Client: What chemical problem does this site pose for a nanobody?

Consultant: It mixes oily and acidic surfaces. The target, a co-chaperone DjlA N-terminal domain-containing protein from Cytophagales, offers a largely helical face where leucines, isoleucines and a tyrosine lie among aspartates and glutamates. Covering the oily parts risks stripping water from the charged ones.

Client: Here is the target: MEEKKLTHTYFTNLYLVAMADGKVVEEEQVLLQEVANKMGISDEEIEAIKSRTNEMDFQVPADKKGRLEHLEALIEVMMIDGEIHDKEYQLCLNYADRSGCDQLALDMLIEKVAENKQ

And here is the starting nanobody, the initial parent: QVKLEESGGGLVQAGGSLRLSCAASGRTSSLFIMGWFRQTPGKERELVAAISLSGGSTHYADSVKGRFTISRDNAKSTVYLQMNSLKPEDTAVYYCAARARGRFKKYWGPGTQVTVSS

Co-folded model of the target and the binder:
Amino acid sequence: MEEKKLTHTYFTNLYLVAMADGKVVEEEQVLLQEVANKMGISDEEIEAIKSRTNEMDFQVPADKKGRLEHLEALIEVMMIDGEIHDKEYQLCLNYADRSGCDQLALDMLIEKVAENKQ
Amino acid sequence: QVKLEESGGGLVQAGGSLRLSCAASGRTSSLFIMGWFRQTPGKERELVAAISLSGGSTHYADSVKGRFTISRDNAKSTVYLQMNSLKPEDTAVYYCAARARGRFKKYWGPGTQVTVSS
Repeated sequence: MEEKKLTHTYFTNLYLVAMADGKVVEEEQVLLQEVANKMGISDEEIEAIKSRTNEMDFQVPADKKGRLEHLEALIEVMMIDGEIHDKEYQLCLNYADRSGCDQLALDMLIEKVAENKQ
Repeated sequence: QVKLEESGGGLVQAGGSLRLSCAASGRTSSLFIMGWFRQTPGKERELVAAISLSGGSTHYADSVKGRFTISRDNAKSTVYLQMNSLKPEDTAVYYCAARARGRFKKYWGPGTQVTVSS
């Protein structure tokens, strides 16, 4: 229950991060579909999120500790198959920047998650 | 392409100090994180220290906190690792690593041997 709502929050945030000048270009749409597949988000759920983009705000916890925990959970989902591709990594960097987390913090979380999966 | 070259390794007695340098050349403008890993035979590389090239924030492995200091000279595209109070267990090959924005795979130097005798 809470995991599904959290997954929708992450995907909504990723969609907003991918928007440039108020739209998501085709190349980024393909990337977001691949990420949605990793997250188990259905095409119907994707379309519902897309139809409401002008009503949505980027949502992360207010405190720094919560934002880091939030970012760590995103990394765990992105690395579910043990890899992050370059375009996915760039999306994570932009997400971290939008969250007010520096890129070193993101990379340290990646190292932590990678160690846990061995 | 980015090329990393380490220097400053060698043999030192326990309690001594060494300073490692890593110079980056090539397309260095996209680098945003540099750091040091170390590896002993039969073990995986482990993170020692990392630094953000933009904000200067740092991270250290628990085993080296208070003894090692990472620093940067962005004008020279160089990072340093000051290693004080060296112990025999610090003996390893030390590798410089760097990450560029949008590229998940790290750049690596060839490594430099540090040997701490008792």

Consultant: Numbering runs sequentially along each chain, not by an antibody scheme. Every structure and outcome here comes from a prediction model, with nothing measured in a lab.

Client: The first candidate changes threonine 58 to valine in CDR2 and phenylalanine 104 to leucine in CDR3. How does it fare?

Consultant: It is predicted to bind far more weakly. The parent's Thr58 only grazes target Leu104, whereas its Phe104 rests on target Ile84, Tyr89 and Ile110 and makes a backbone hydrogen bond to Asp86. Losing the ring is a plausible cause, but the candidate has no reliable pose and the two effects cannot be separated.

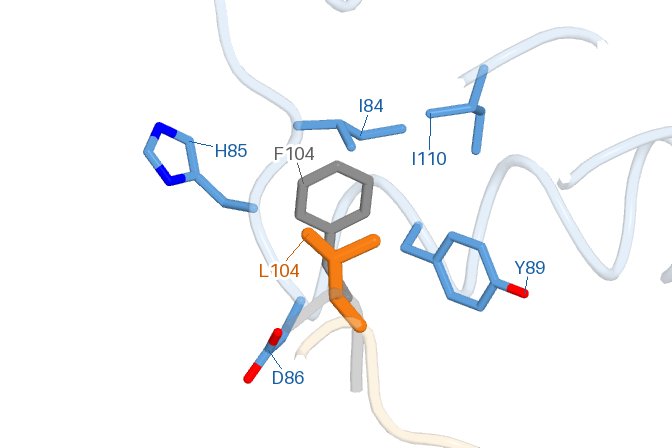
Phenylalanine 104 to leucine near target Ile84, Asp86, Tyr89 and Ile110, with the old side chain gray, the new one orange and target residues blue. Each close-up shows one of several predicted models, with close polar atoms joined by dashes; the text goes by what most predictions agree on, which may be fewer bonds.

Client: What about isoleucine 33 to leucine in CDR1, with histidine 59 to asparagine in CDR2?

Consultant: That pair is predicted to be strongly deleterious, and the model cannot place the nanobody with confidence. In the parent, Ile33 lies against target Leu104 and Asp107, and His59 against Leu104 and Met108. Moving one side chain's branch and removing the other's ring may spoil the fit around that leucine.

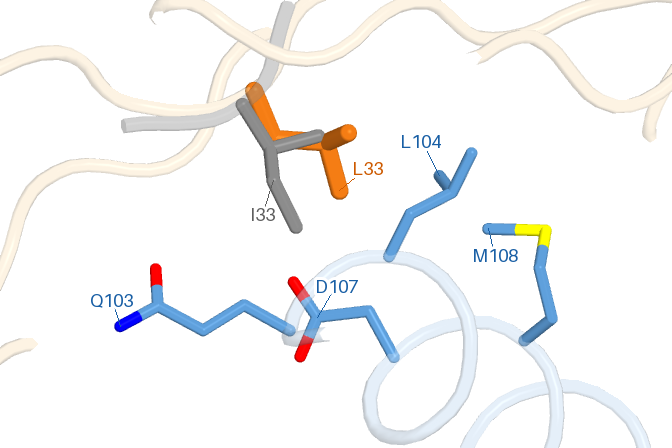
Isoleucine 33 to leucine beside target Gln103, Leu104, Asp107 and Met108.

Client: And phenylalanine 32 to methionine in CDR1, plus serine 57 to phenylalanine in CDR2?

Consultant: The model rates it much less likely to bind and leaves its position uncertain. The parent's Phe32 touches target Leu93 and Gln103, while Ser57 hydrogen-bonds to target Asp102. A phenyl ring cannot supply that bond, though either mutation could be responsible.

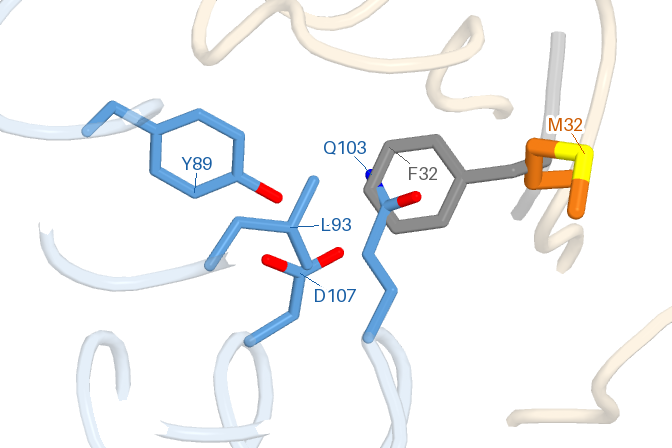
Phenylalanine 32 to methionine near target Tyr89, Leu93, Gln103 and Asp107.

Client: What does arginine 103 to phenylalanine do in CDR3?

Consultant: It is expected to give a much weaker binder, with no dependable pose. Arg103 only brushes target Asp86 and Tyr89, so direct contacts explain little. Its positive charge may help near this acidic surface.

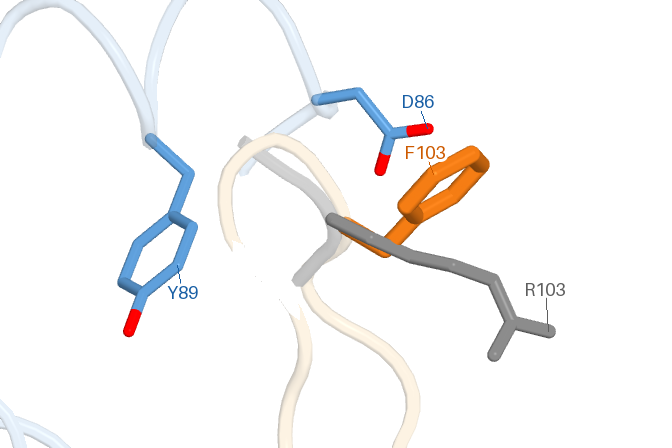
Arginine 103 to phenylalanine, laid onto the parent's pose near target Asp86 and Tyr89.

Client: Suppose the only mutation is phenylalanine 104 to methionine.

Consultant: The candidate is far inferior by the score, and no convincing complex emerges. Methionine is hydrophobic too, but flexible. I infer that the patch formed by target Ile84, Tyr89 and Ile110 prefers a broad, rigid ring, which also fits the leucine candidate.

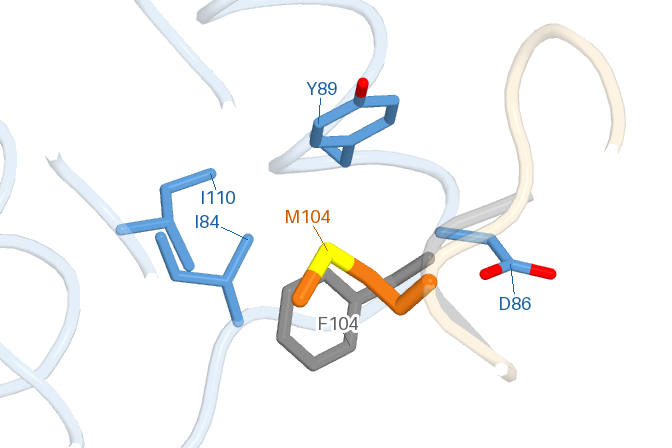
Phenylalanine 104 to methionine among target Ile84, Asp86, Tyr89 and Ile110.

Client: What if phenylalanine 104 to methionine comes with lysine 105 to aspartate, its CDR3 neighbor?

Consultant: Binding is again predicted to be far weaker than the parent's, with the pose unresolved. Lys105 makes only glancing contact with target Asp86, which an aspartate could repel. But the methionine alone already causes a large drop, so the aspartate's share is unknown.

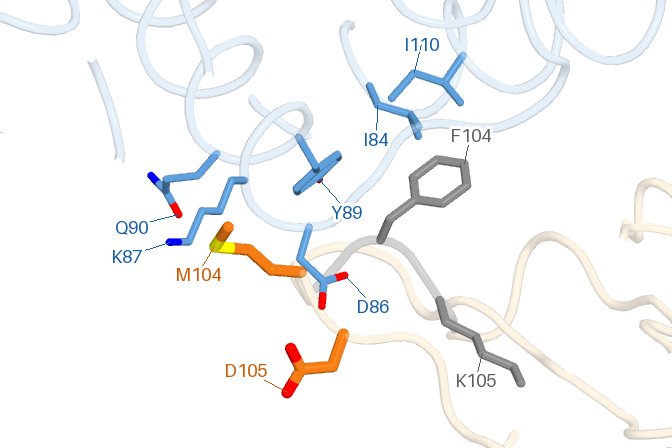
Phenylalanine 104 to methionine and lysine 105 to aspartate, with target Ile84, Asp86, Lys87, Tyr89, Gln90 and Ile110.

Client: How does glycine 102 to tyrosine fare in CDR3?

Consultant: By the model, it makes binding much less likely. The parent's Gly102 hydrogen-bonds through its backbone to target Gln90. Glycine permits close approach and unusual backbone angles, and tyrosine might hinder either, although there is no trustworthy pose to check.

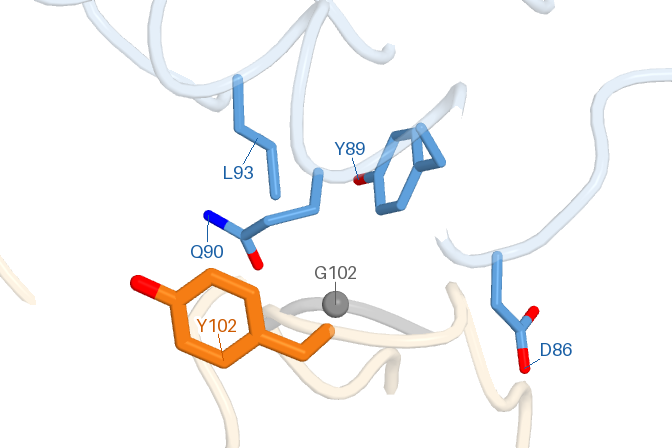
Glycine 102 to tyrosine, laid onto the parent's pose by target Asp86, Tyr89, Gln90 and Leu93.

Client: And arginine 99 to histidine, also in CDR3?

Consultant: A strongly deleterious effect is predicted, with no clear docking arrangement. Arg99 lies against target Tyr89 and Asp107 and forms a salt bridge with the latter. Histidine is shorter and mostly uncharged, so it may replace neither the packing nor the bridge.

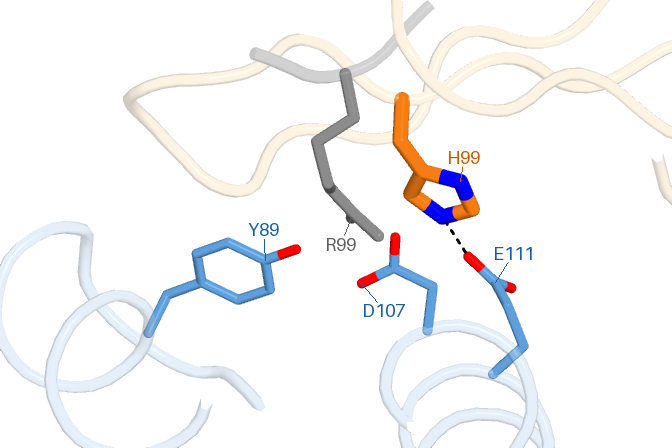
Arginine 99 to histidine near target Tyr89, Asp107 and Glu111.

Client: What happens with lysine 105 to phenylalanine alone?

Consultant: We should expect a far weaker binder, one the model cannot seat reliably. The lysine's marginal contact with target Asp86 does not account for that. Lost positive charge or an altered loop shape might.

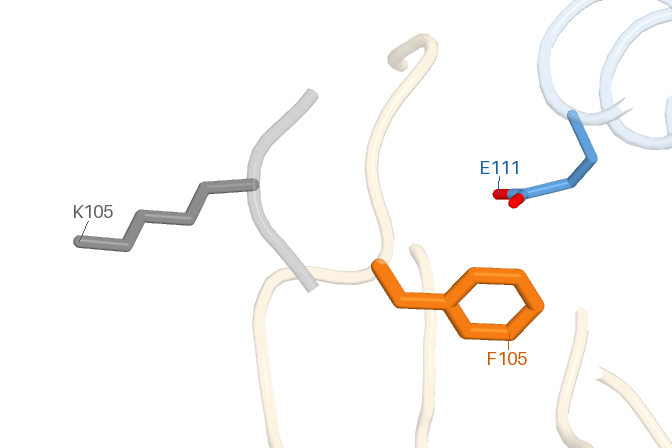
Lysine 105 to phenylalanine, laid onto the parent's pose with target Glu111.

Client: Take serine 52 to arginine in CDR2, together with glycine 102 to proline.

Consultant: This candidate scores as greatly inferior and lacks a credible pose. The parent's Ser52 sits at the fringe of target Leu104, where arginine adds considerable bulk. Proline restricts the backbone that bonds to target Gln90. Either could disturb the fit.

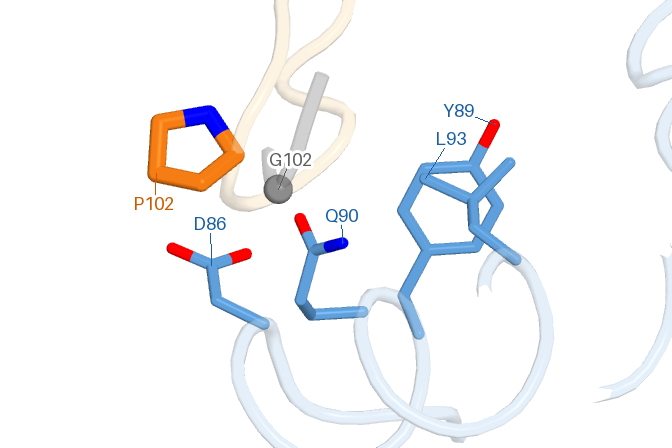
Glycine 102 to proline, laid onto the parent's pose near target Asp86, Tyr89, Gln90 and Leu93.

Client: What about serine 52 to valine with glycine 102 to serine?

Consultant: These too are predicted to weaken binding sharply, leaving the placement in doubt. Valine removes a hydroxyl near target Leu104, and serine adds a side chain near target Gln90. All three replacements of Gly102 are consistent with a need for glycine, but only tyrosine tests that position alone.

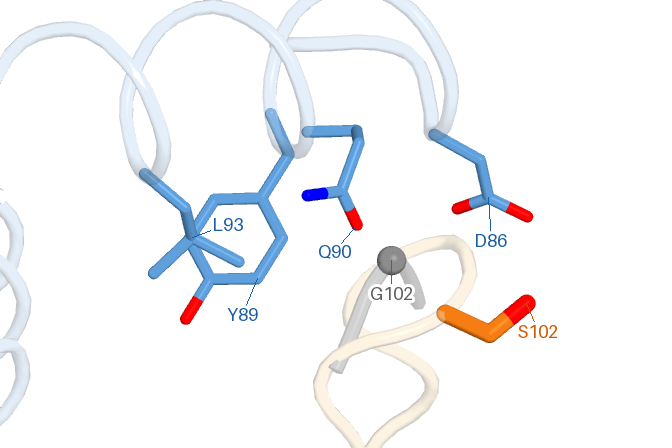
Glycine 102 to serine, laid onto the parent's pose beside target Asp86, Tyr89, Gln90 and Leu93.

Client: How about arginine 103 to alanine?

Consultant: It is much less likely to bind, according to the model, which finds no firm pose. With both a small and a large nonpolar replacement scoring poorly, the cause is probably the loss of arginine itself, perhaps its attraction to target Asp86.

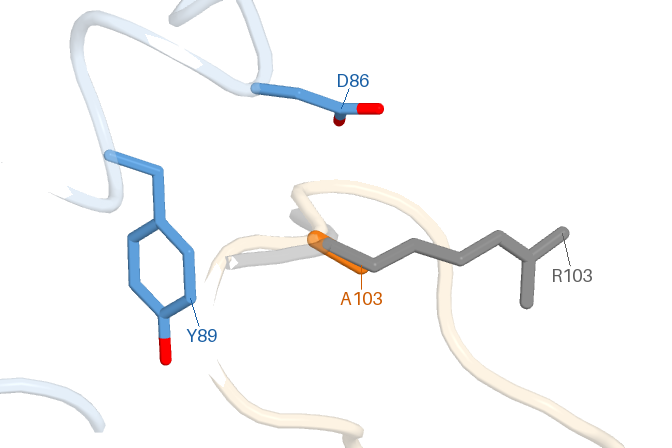
Arginine 103 to alanine, laid onto the parent's pose near target Asp86 and Tyr89.

Client: And arginine 99 to lysine?

Consultant: That is predicted to bind more weakly, though the drop is smaller than with histidine. Lysine keeps the packing and salt bridge with target Asp107 but loses Tyr89, and the nanobody's Phe32 loses target Leu93. Charge alone seems insufficient, and arginine's broad, flat tip may matter.

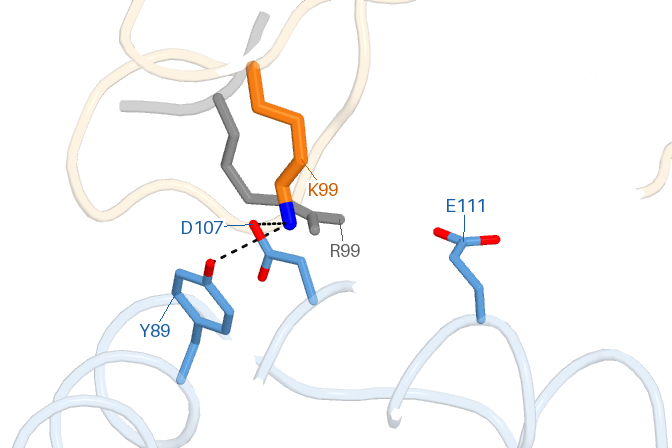
Arginine 99 to lysine beside target Tyr89, Asp107 and Glu111.

Client: What comes of isoleucine 33 to valine, with alanine 50 to methionine in CDR2?

Consultant: The pair is predicted to be beneficial, and this candidate becomes the parent. Ala50 scarcely reaches target Leu104 and Met108, whereas Met50 nestles against both and Asp107. Val33 keeps Leu104 and trades Asp107 for Gln103. The smaller valine may make room for methionine to cover the oily patch, but neither earns the credit alone.

Elsewhere, the nanobody's framework Glu44 gains contact with target Gln118, while its Phe32 loses target Leu93 and its Leu47 loses target Met108.

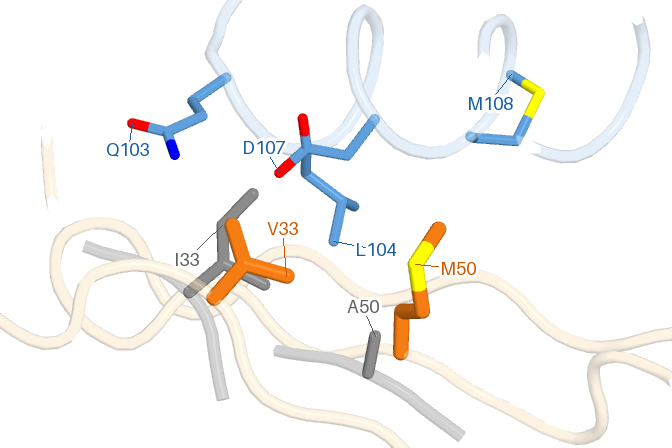
Isoleucine 33 to valine and alanine 50 to methionine, with target Gln103, Leu104, Asp107 and Met108.

Client: On that parent, what does arginine 99 to tryptophan do?

Consultant: It is predicted to be about neutral, so Arg99 stays. Tryptophan gives up target Tyr89 and the salt bridge but lies against Asp107 and Glu111. The nanobody's Ala100 and Gly102 gain backbone hydrogen bonds to target Gln103, while its Arg103 loses a salt bridge that this parent makes with target Asp86. The gains apparently offset the losses, so charge at position 99 is not indispensable here.

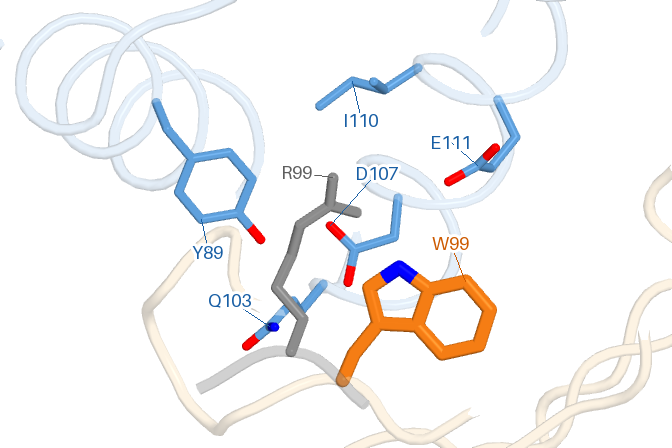
Arginine 99 to tryptophan among target Tyr89, Gln103, Asp107, Ile110 and Glu111.

Client: And phenylalanine 32 to threonine?

Consultant: This is expected to be a much stronger binder, and it takes over as parent, carrying Val33 and Met50 along. By now Phe32 only leans on target Gln103, and threonine replaces that contact with a hydrogen bond. A small hydroxyl-bearing side chain probably suits glutamine's polar amide better than a bulky ring does.

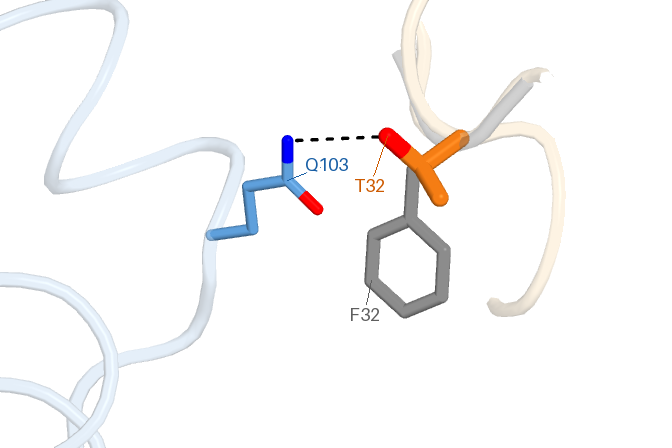
Phenylalanine 32 to threonine next to target Gln103.

Client: What about methionine 50 to alanine, combined with arginine 103 to glycine?

Consultant: By the score it is far inferior, with no well-defined complex, so neither mutation is kept. Alanine cannot match methionine's reach across target Leu104, Asp107 and Met108, and glycine cannot form the salt bridge to target Asp86. Both losses may contribute.

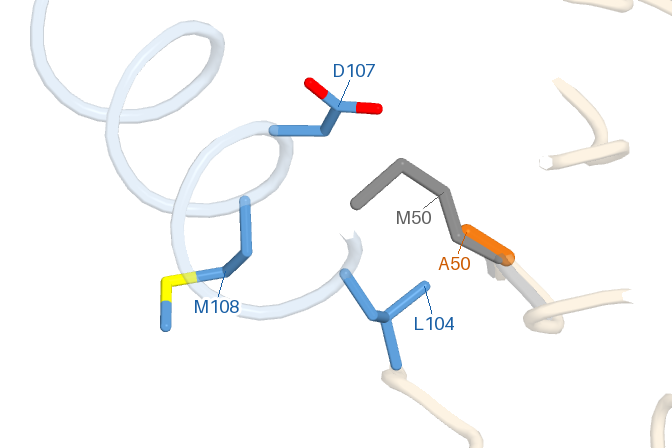
Methionine 50 to alanine, laid onto the parent's pose by target Leu104, Asp107 and Met108.

Client: Which design is best overall?

Consultant: The one carrying phenylalanine 32 to threonine, isoleucine 33 to valine and alanine 50 to methionine. It has a confidently modelled interface and is predicted to bind far more tightly than the starting nanobody.

Its sequence is: QVKLEESGGGLVQAGGSLRLSCAASGRTSSLTVMGWFRQTPGKERELVAMISLSGGSTHYADSVKGRFTISRDNAKSTVYLQMNSLKPEDTAVYYCAARARGRFKKYWGPGTQVTVSS

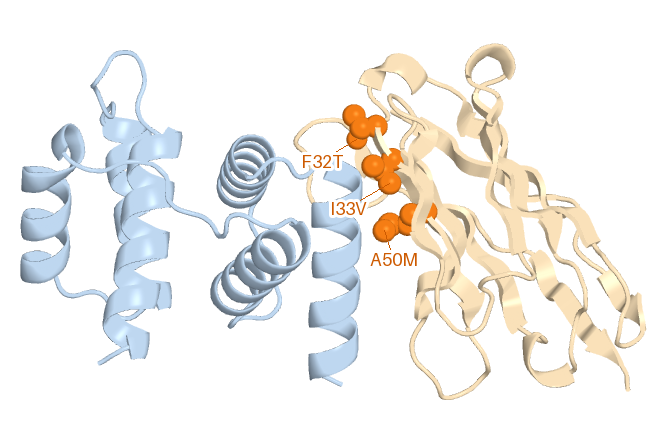
The whole final complex, with the target pale blue, the nanobody pale orange and side chains that differ from the start as orange spheres.

Client: So what does this target want from a binder?

Consultant: The predictions favor hydrophobic cover on two patches: the nanobody's Phe104 ring on target Ile84, Tyr89 and Ile110, and its Val33 and Met50 together over target Leu104, with Met50 and His59 on Met108.

Around these, they favor polar partners. Thr32 bonds to target Gln103, Ser57 to Asp102, and the Gly102 backbone to Gln90. The nanobody's Arg99, Arg103 and Lys106 pair with target Asp107, Asp86 and Glu111 respectively, although Lys106 is never varied and tryptophan serves about equally at 99. Framework Phe37, Glu44 and Leu47 extend the contact along target Glu111, Glu115 and Gln118.

On the nanobody, the predictions argue against methionine at 104, bulk at 102, histidine or lysine at 99, and nonpolar replacements for Arg103 or Lys105, even where those residues seem hardly to touch the target.